Changing an antibody Fv against a TfoX N-terminal domain

The starting design is an antibody Fv modelled against a TfoX N-terminal domain-containing protein from the Bacteroidota/Chlorobiota group. All structures and outcomes here are computed predictions, and none comes from experiment.

Target: MNALNKYNEAGESIEGAVSSNFFGKPCFKYNGKAFLSFFQEQMVFKLTNPEIHKEAMSLTGTKLFDPSGKNRPMKQWVQIPSEYSEKLIYFAEKAKEL

Starting design: VH: QVQLVQSGAEVKKPGSSVKVSCKASGGTFKYHAISWVRQAPGQGLEWMGWIIRANGKTNYAQKFQGRVIITADESSNTAYMELNSLKSEDTAVYYCAKDNGNIDPSGSEISFGALRIWGQGTMVTVSS VL: DIVLTQTPLSLPVSLGDQASISCRSSQSVLDSIGLALLHWYLQKPGQSPKLLIYKAILQASGVPDRFSGSGSGTDFTLKISRVEAEDLGVYFCSQYDSSGSITFGAGTKLELK

A model of the two together, with the target as the first chain:
Amino acid sequence: MNALNKYNEAGESIEGAVSSNFFGKPCFKYNGKAFLSFFQEQMVFKLTNPEIHKEAMSLTGTKLFDPSGKNRPMKQWVQIPSEYSEKLIYFAEKAKEL
Amino acid sequence: QVQLVQSGAEVKKPGSSVKVSCKASGGTFKYHAISWVRQAPGQGLEWMGWIIRANGKTNYAQKFQGRVIITADESSNTAYMELNSLKSEDTAVYYCAKDNGNIDPSGSEISFGALRIWGQGTMVTVSS
Amino acid sequence: DIVLTQTPLSLPVSLGDQASISCRSSQSVLDSIGLALLHWYLQKPGQSPKLLIYKAILQASGVPDRFSGSGSGTDFTLKISRVEAEDLGVYFCSQYDSSGSITFGAGTKLELK
């Protein structure tokens, strides 16, 4: 299953999440707010809970989302490598709850 | 696991009505469309309509407009399809199926996906 | 209304063959991220339909890798790299229109020669 497939499976597994667009990028929204996005073959999660954010950032290859590429990262958005399969769904659920 | 369990087979007279139930278990489906699809013996699939329980919105196939009523009961997590003025050509297996990600909890956004989860089907036979 | 045309209507195969099934739509309909709202289902004898491929190219969970979807615009293809006995049945494509109505293709019966 490729990265785009993993992204869609994760978002569509969440009750009340809808596929949408966020500043020209794919996203899933819950209760009108984007919580999950897809960038450069990786999932990007809005993690506002400090403990969950720290947990995500502890994964090797994880970084803050920087869509401009000019070292201006969005502090609440965490980009996680696609190889963390089962954790992707976990973080999608946590992002939705926040 | 999410499952859709439908009511049992029915034998009906022409001109009567049938109401088929579709109970969801293993989760709530408040924000997802429940579609009704039928299949006459030896024939293909024919979409009849859907309902989104969260806002009560329905969408009916033109062929069934005025004859089909799709409802949902929040307390029992059950959708219903009622087909009126039955004819012999309405003899079919009636399926319910769940779509994904159709409306968010705020009601601000609607999207469409695929029918991922199907009920077991309900045979409705219309004969004199 | 969308018209979906499936070809062939019947596809005789031997086990181990590659199979290819076509679905042509009268109109292109995309989701919010540009994926086609075209899906593929398999109905085995006596069973409910099962989702195989959604949005033209995405595998549903639990579907074997020998199933793949391709196409864009109005022309779509489902391929089975090596047909197994459990793959026999009727394949349907479907498409949502922009109003949320669903159309199904007429079906393609995959059967042994």

Numbering runs sequentially along each chain, without an antibody numbering scheme. The light chain lies along the target helix bearing L4, N5, N8, E9 and E12, and reaches strand residues S19, S20 and P26. Heavy CDR-H1 meets the target loop at E15 and G16, while CDR-H3 spreads over V18, Y30, N31 and G32. Heavy R116 and light K55 form salt bridges to the helix glutamates. Each round alters the parent sequence, meaning the best design so far.

Round 1 changes heavy S to F at position 106 and light Y to F at position 54. The backbone of S106 hydrogen-bonds to target N31, while Y54 rests against target N8 and E9 and hydrogen-bonds to E9. Benchmarked against the parent sequence, the variant ranks far lower for predicted binding. It cannot be placed reliably on the target. Losing the tyrosine hydroxyl or adding bulk at 106 could each be responsible.

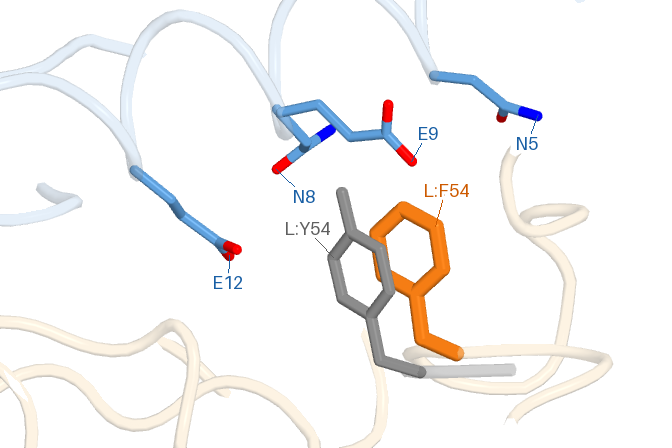
Light Y to F at position 54 near target N8, E9 and E12, with the old side chain gray, the new one orange and target residues blue. In every panel, a dashed line is a polar contact in that particular model; the text counts only contacts that most of the models share.

Round 2 changes heavy N to T at position 102 and heavy P to R at position 105. N102 grazes target V18, and P105 sits against target G16, Y30 and N31. The pair weakens predicted affinity. T102 settles against V18, and R105 keeps Y30 and N31 but leaves G16. Proline's rigidity may help shape CDR-H3, though neither change is tested alone.

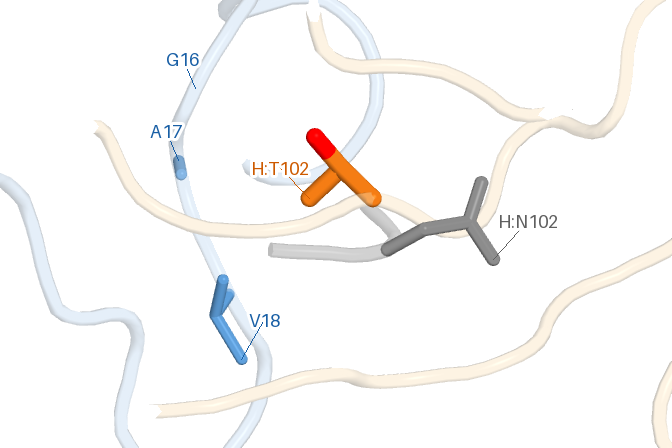
Heavy N to T at position 102 near target G16, A17 and V18.

Round 3 changes light Y to F at position 54 and light S to P at position 61. Y54 holds target N8 and E9, whereas S61 only brushes E9. The result is a far looser predicted binder, with no dependable placement. Both variants lacking the hydroxyl fare badly, suggesting that its bond to E9 matters, but each carries another change.

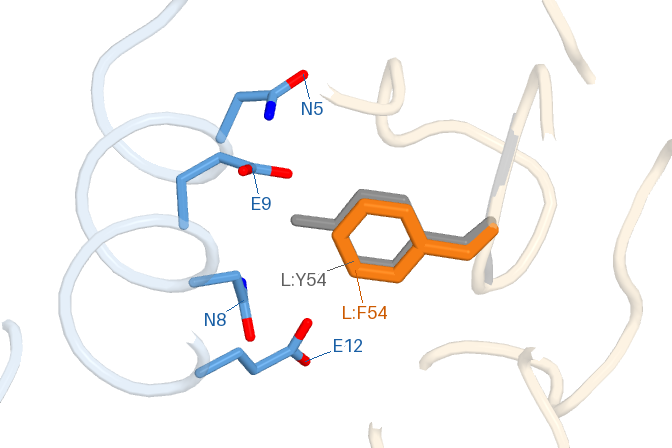
Light Y to F at position 54, overlaid on the earlier design's pose, near target N8, E9 and E12.

Round 4 changes light I to L at position 33 and light L to I at position 35. These CDR-L1 residues touch target P26 and L4, respectively. Against the parent sequence, computed binding ranks far lower, and the model finds no convincing arrangement. Both changes preserve hydrophobicity, so altered branching may disturb the loop's fit.

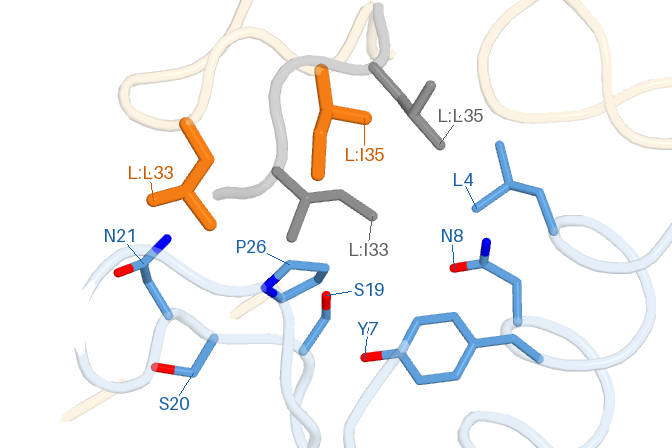
Light I to L at position 33 and L to I at position 35, overlaid on the earlier design's pose, near target L4 and P26.

Round 5 changes heavy N to S at position 102, where the asparagine skims target V18. This improves predicted affinity and enters the parent sequence. S102 nestles against target G16 and hydrogen-bonds to its backbone. A short hydroxyl side chain probably suits the backbone that glycine leaves exposed.

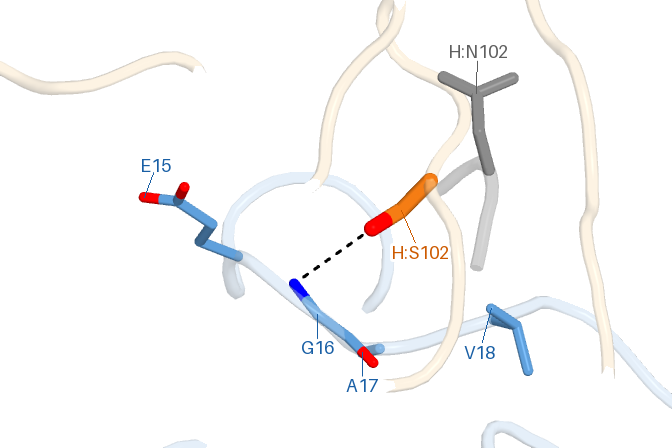
Heavy N to S at position 102 near target G16, A17 and V18.

Round 6 changes heavy P to R at position 105 and heavy E to T at position 109. P105 contacts target G16 and Y30. E109 touches target V18, hydrogen-bonds to S20 and forms a salt bridge with K29. The variant is predicted to bind far more loosely, and its position is uncertain. Trading an acid for threonine while adding arginine near K29 may be electrostatically unfavorable.

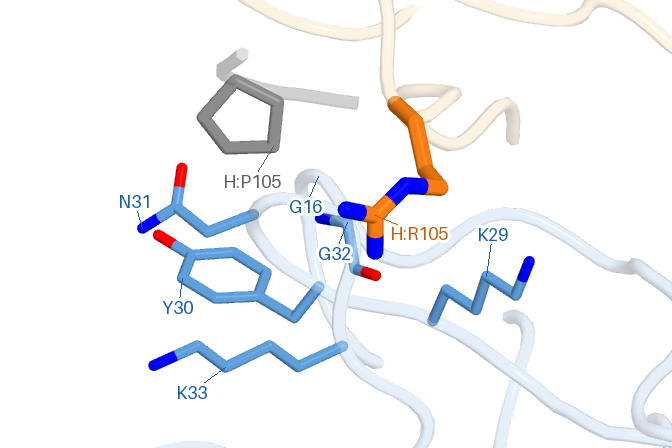
Heavy P to R at position 105, overlaid on the earlier design's pose, near target G16, K29, Y30 and N31.

Round 7 changes heavy H to R at position 32 and heavy I to V at position 103. H32 leans on target E15, and I103 lightly touches target G16 and V18. The variant ranks higher for predicted binding, and both changes carry forward. R32 retains E15 and hydrogen-bonds to the backbone of target E12 and S13, while V103 remains peripheral. Arginine's reach and charge plausibly suit this acidic helix end, although valine's share is unknown.

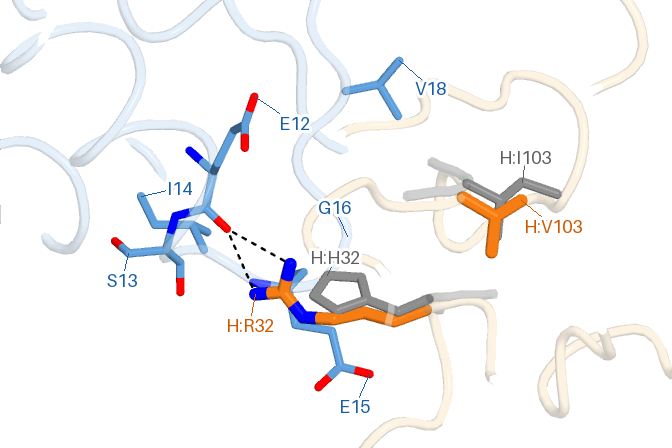
Heavy H to R at position 32 and I to V at position 103 near target E12, S13, E15 and V18.

Round 8 changes heavy Y to R at position 31. Y31 lies against target E15 and G16, and its backbone hydrogen-bonds to E15. Predicted affinity stays about the same, so tyrosine remains. R31 reproduces these contacts, suggesting that the ring is dispensable.

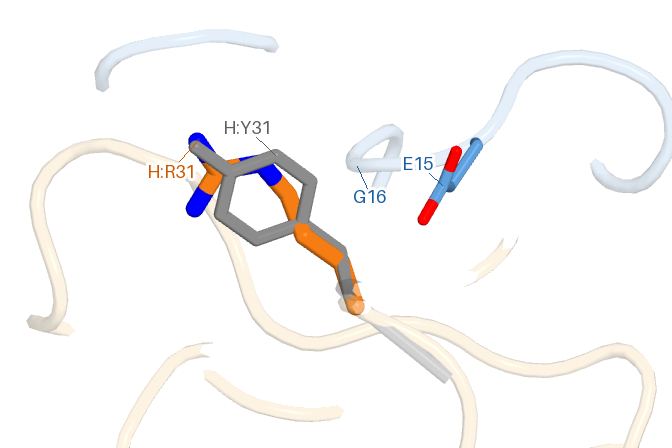
Heavy Y to R at position 31 near target E15 and G16.

Round 9 changes light I to N at position 33, which rests on target P26. The variant is about as tight a predicted binder as the parent sequence and is not kept. N33 retains P26 and hydrogen-bonds to target S19, N21 and the S20 backbone, but light S32 loses its bonds to the S19 and S20 backbone. The gains and losses seem to cancel.

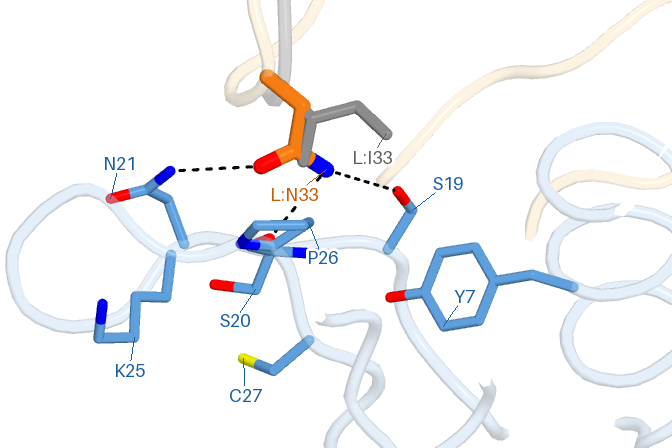
Light I to N at position 33 near target S19, S20, N21 and P26.

Round 10 changes heavy G to S at position 113, where glycine scarcely reaches target E12. Compared with the parent sequence, the variant ranks higher for computed binding and replaces it. S113 hydrogen-bonds to E12, and light S32 gains a bond to target S19. The small hydroxyl likely gives the E12 carboxylate another partner without crowding it.

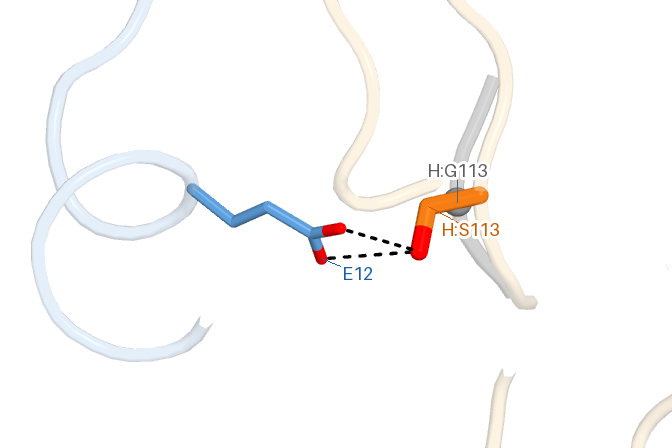
Heavy G to S at position 113 near target E12.

Round 11 changes heavy Y to H at position 31, which contacts target E15 and G16. This leaves predicted affinity roughly as it is, and the parent sequence stands. H31 lets go of G16 but keeps the backbone bond to E15. Elsewhere, heavy S102 gains contact with target A17 and heavy R116 loses its E12 salt bridge. Position 31 appears to work mainly through its backbone.

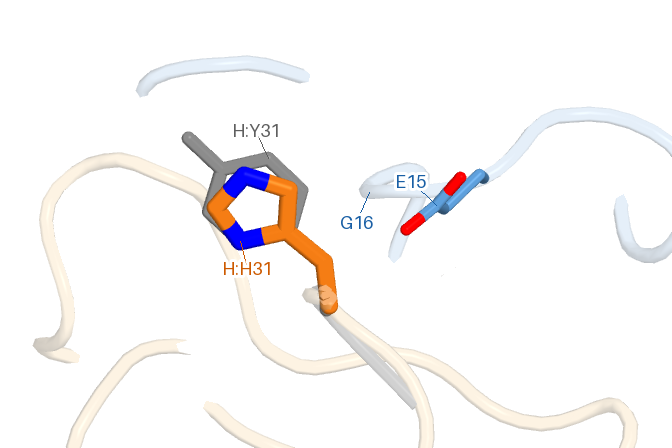
Heavy Y to H at position 31 near target E15 and G16.

Round 12 changes heavy S to R at position 111 and light L to Y at position 58. S111 touches target V18 and S19 and bonds to the S19 backbone, while L58 covers target L4, N5 and N8. The result is a far looser predicted binder. The new residues keep most of those contacts, but heavy D104 loses its hold on target N31 and G32. The added bulk may displace CDR-H3.

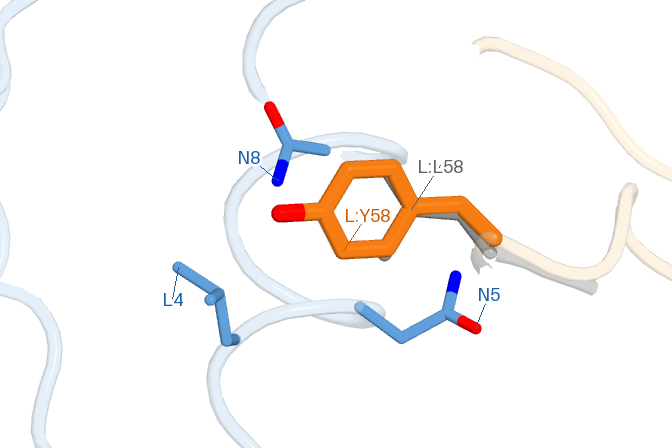
Light L to Y at position 58 near target L4, N5 and N8.

Round 13 changes heavy S to R at position 102 and heavy D to N at position 104. S102 hydrogen-bonds to the target backbone at G16 and A17, and D104 does so at N31 and G32. Predicted binding ranks far below the parent sequence. R102 bonds to the backbone of target G11, E12, I14 and A17, but N104 makes only glancing contact, and heavy E109 loses its bond to target S20. The new bonds apparently cannot offset the weakened hold elsewhere, which either change could cause.

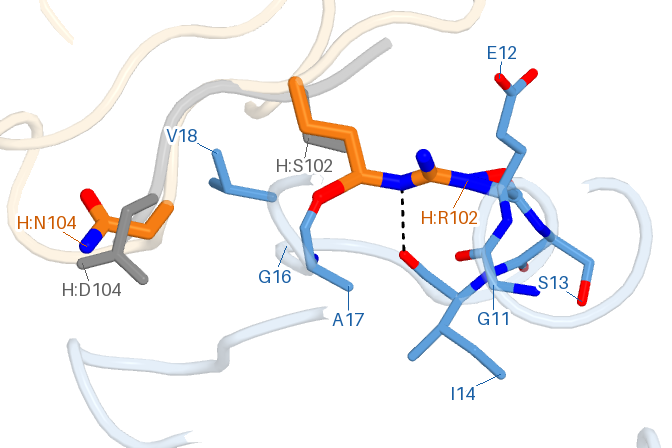
Heavy S to R at position 102 and D to N at position 104 near target E12, G16, A17 and V18.

Round 14 changes heavy R to E at position 32 and light L to P at position 58. R32 engages target E15 and the E12 backbone, and L58 lies on target L4, N5 and N8. The pair greatly weakens predicted affinity and leaves the placement unresolved. Glutamate may repel the acidic patch, and proline may distort CDR-L2.

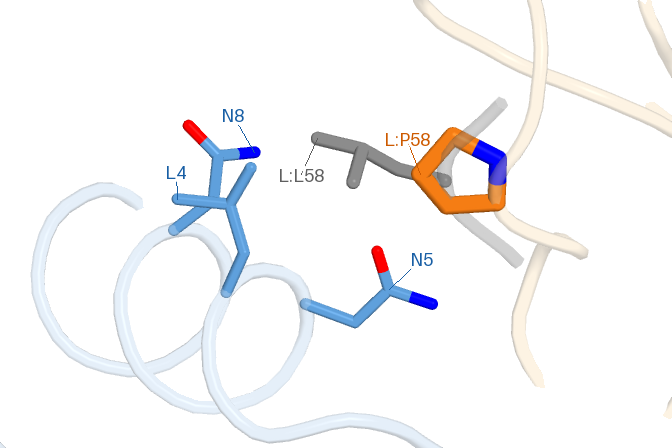
Light L to P at position 58 near target L4, N5 and N8.

Round 15 changes heavy E to D at position 109, which touches target V18 and hydrogen-bonds to S20. The variant is predicted to bind about as tightly as the parent sequence and is not adopted. D109 keeps V18 but loses S20, and heavy R116 loses its E12 salt bridge. The contacts do not explain why these losses cost so little.

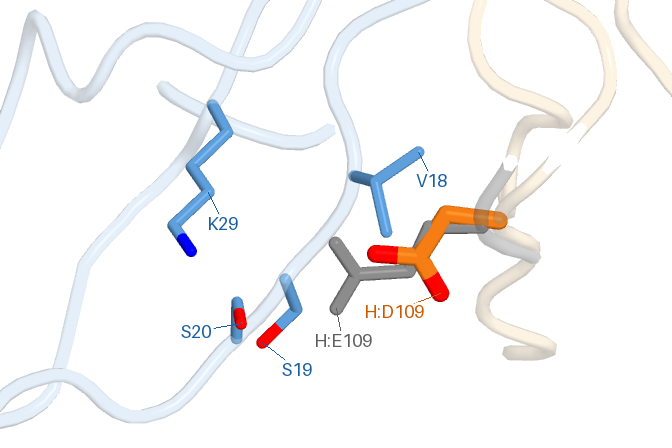
Heavy E to D at position 109 near target V18, S20 and K29.

The best design comes from round 10 and carries heavy R32, S102, V103 and S113, with the light chain unchanged. It ranks far above the start for predicted binding, and its interface is modelled with confidence.

Final design: VH: QVQLVQSGAEVKKPGSSVKVSCKASGGTFKYRAISWVRQAPGQGLEWMGWIIRANGKTNYAQKFQGRVIITADESSNTAYMELNSLKSEDTAVYYCAKDNGSVDPSGSEISFSALRIWGQGTMVTVSS VL: DIVLTQTPLSLPVSLGDQASISCRSSQSVLDSIGLALLHWYLQKPGQSPKLLIYKAILQASGVPDRFSGSGSGTDFTLKISRVEAEDLGVYFCSQYDSSGSITFGAGTKLELK

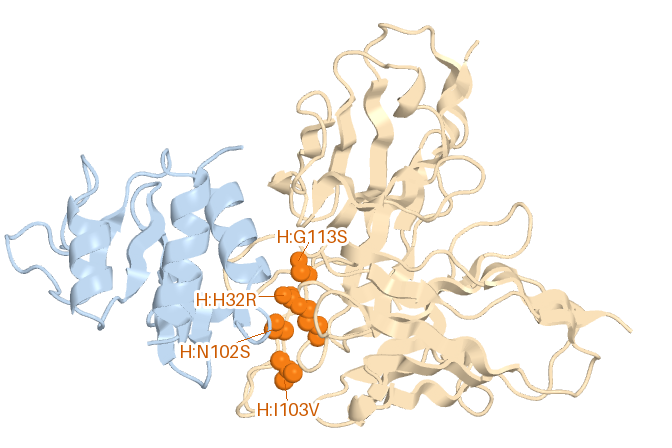
The whole final complex, with the target pale blue, the binder pale orange and side chains that differ from the start as orange spheres.

For this target, the predictions favor positive charges and hydrogen-bond donors around the acidic helix, supplied by heavy R32, S113 and R116 and light Y54 and K55. They favor a small hydroxyl at heavy 102 against the target's G16 and A17 backbone. They also favor keeping heavy D104 and P105 beside target N31, an acid at heavy 109, light S32 along the target strand, and leucines at light 35 and 58 against target L4. Heavy 31 accepts arginine or histidine, and light 33 accepts asparagine, without predicted gain. The changes to avoid, all inferred from paired changes, are bulky replacements in CDR-H3, an acid at heavy 32, tyrosine or proline at light 58, and removal of the light Y54 hydroxyl.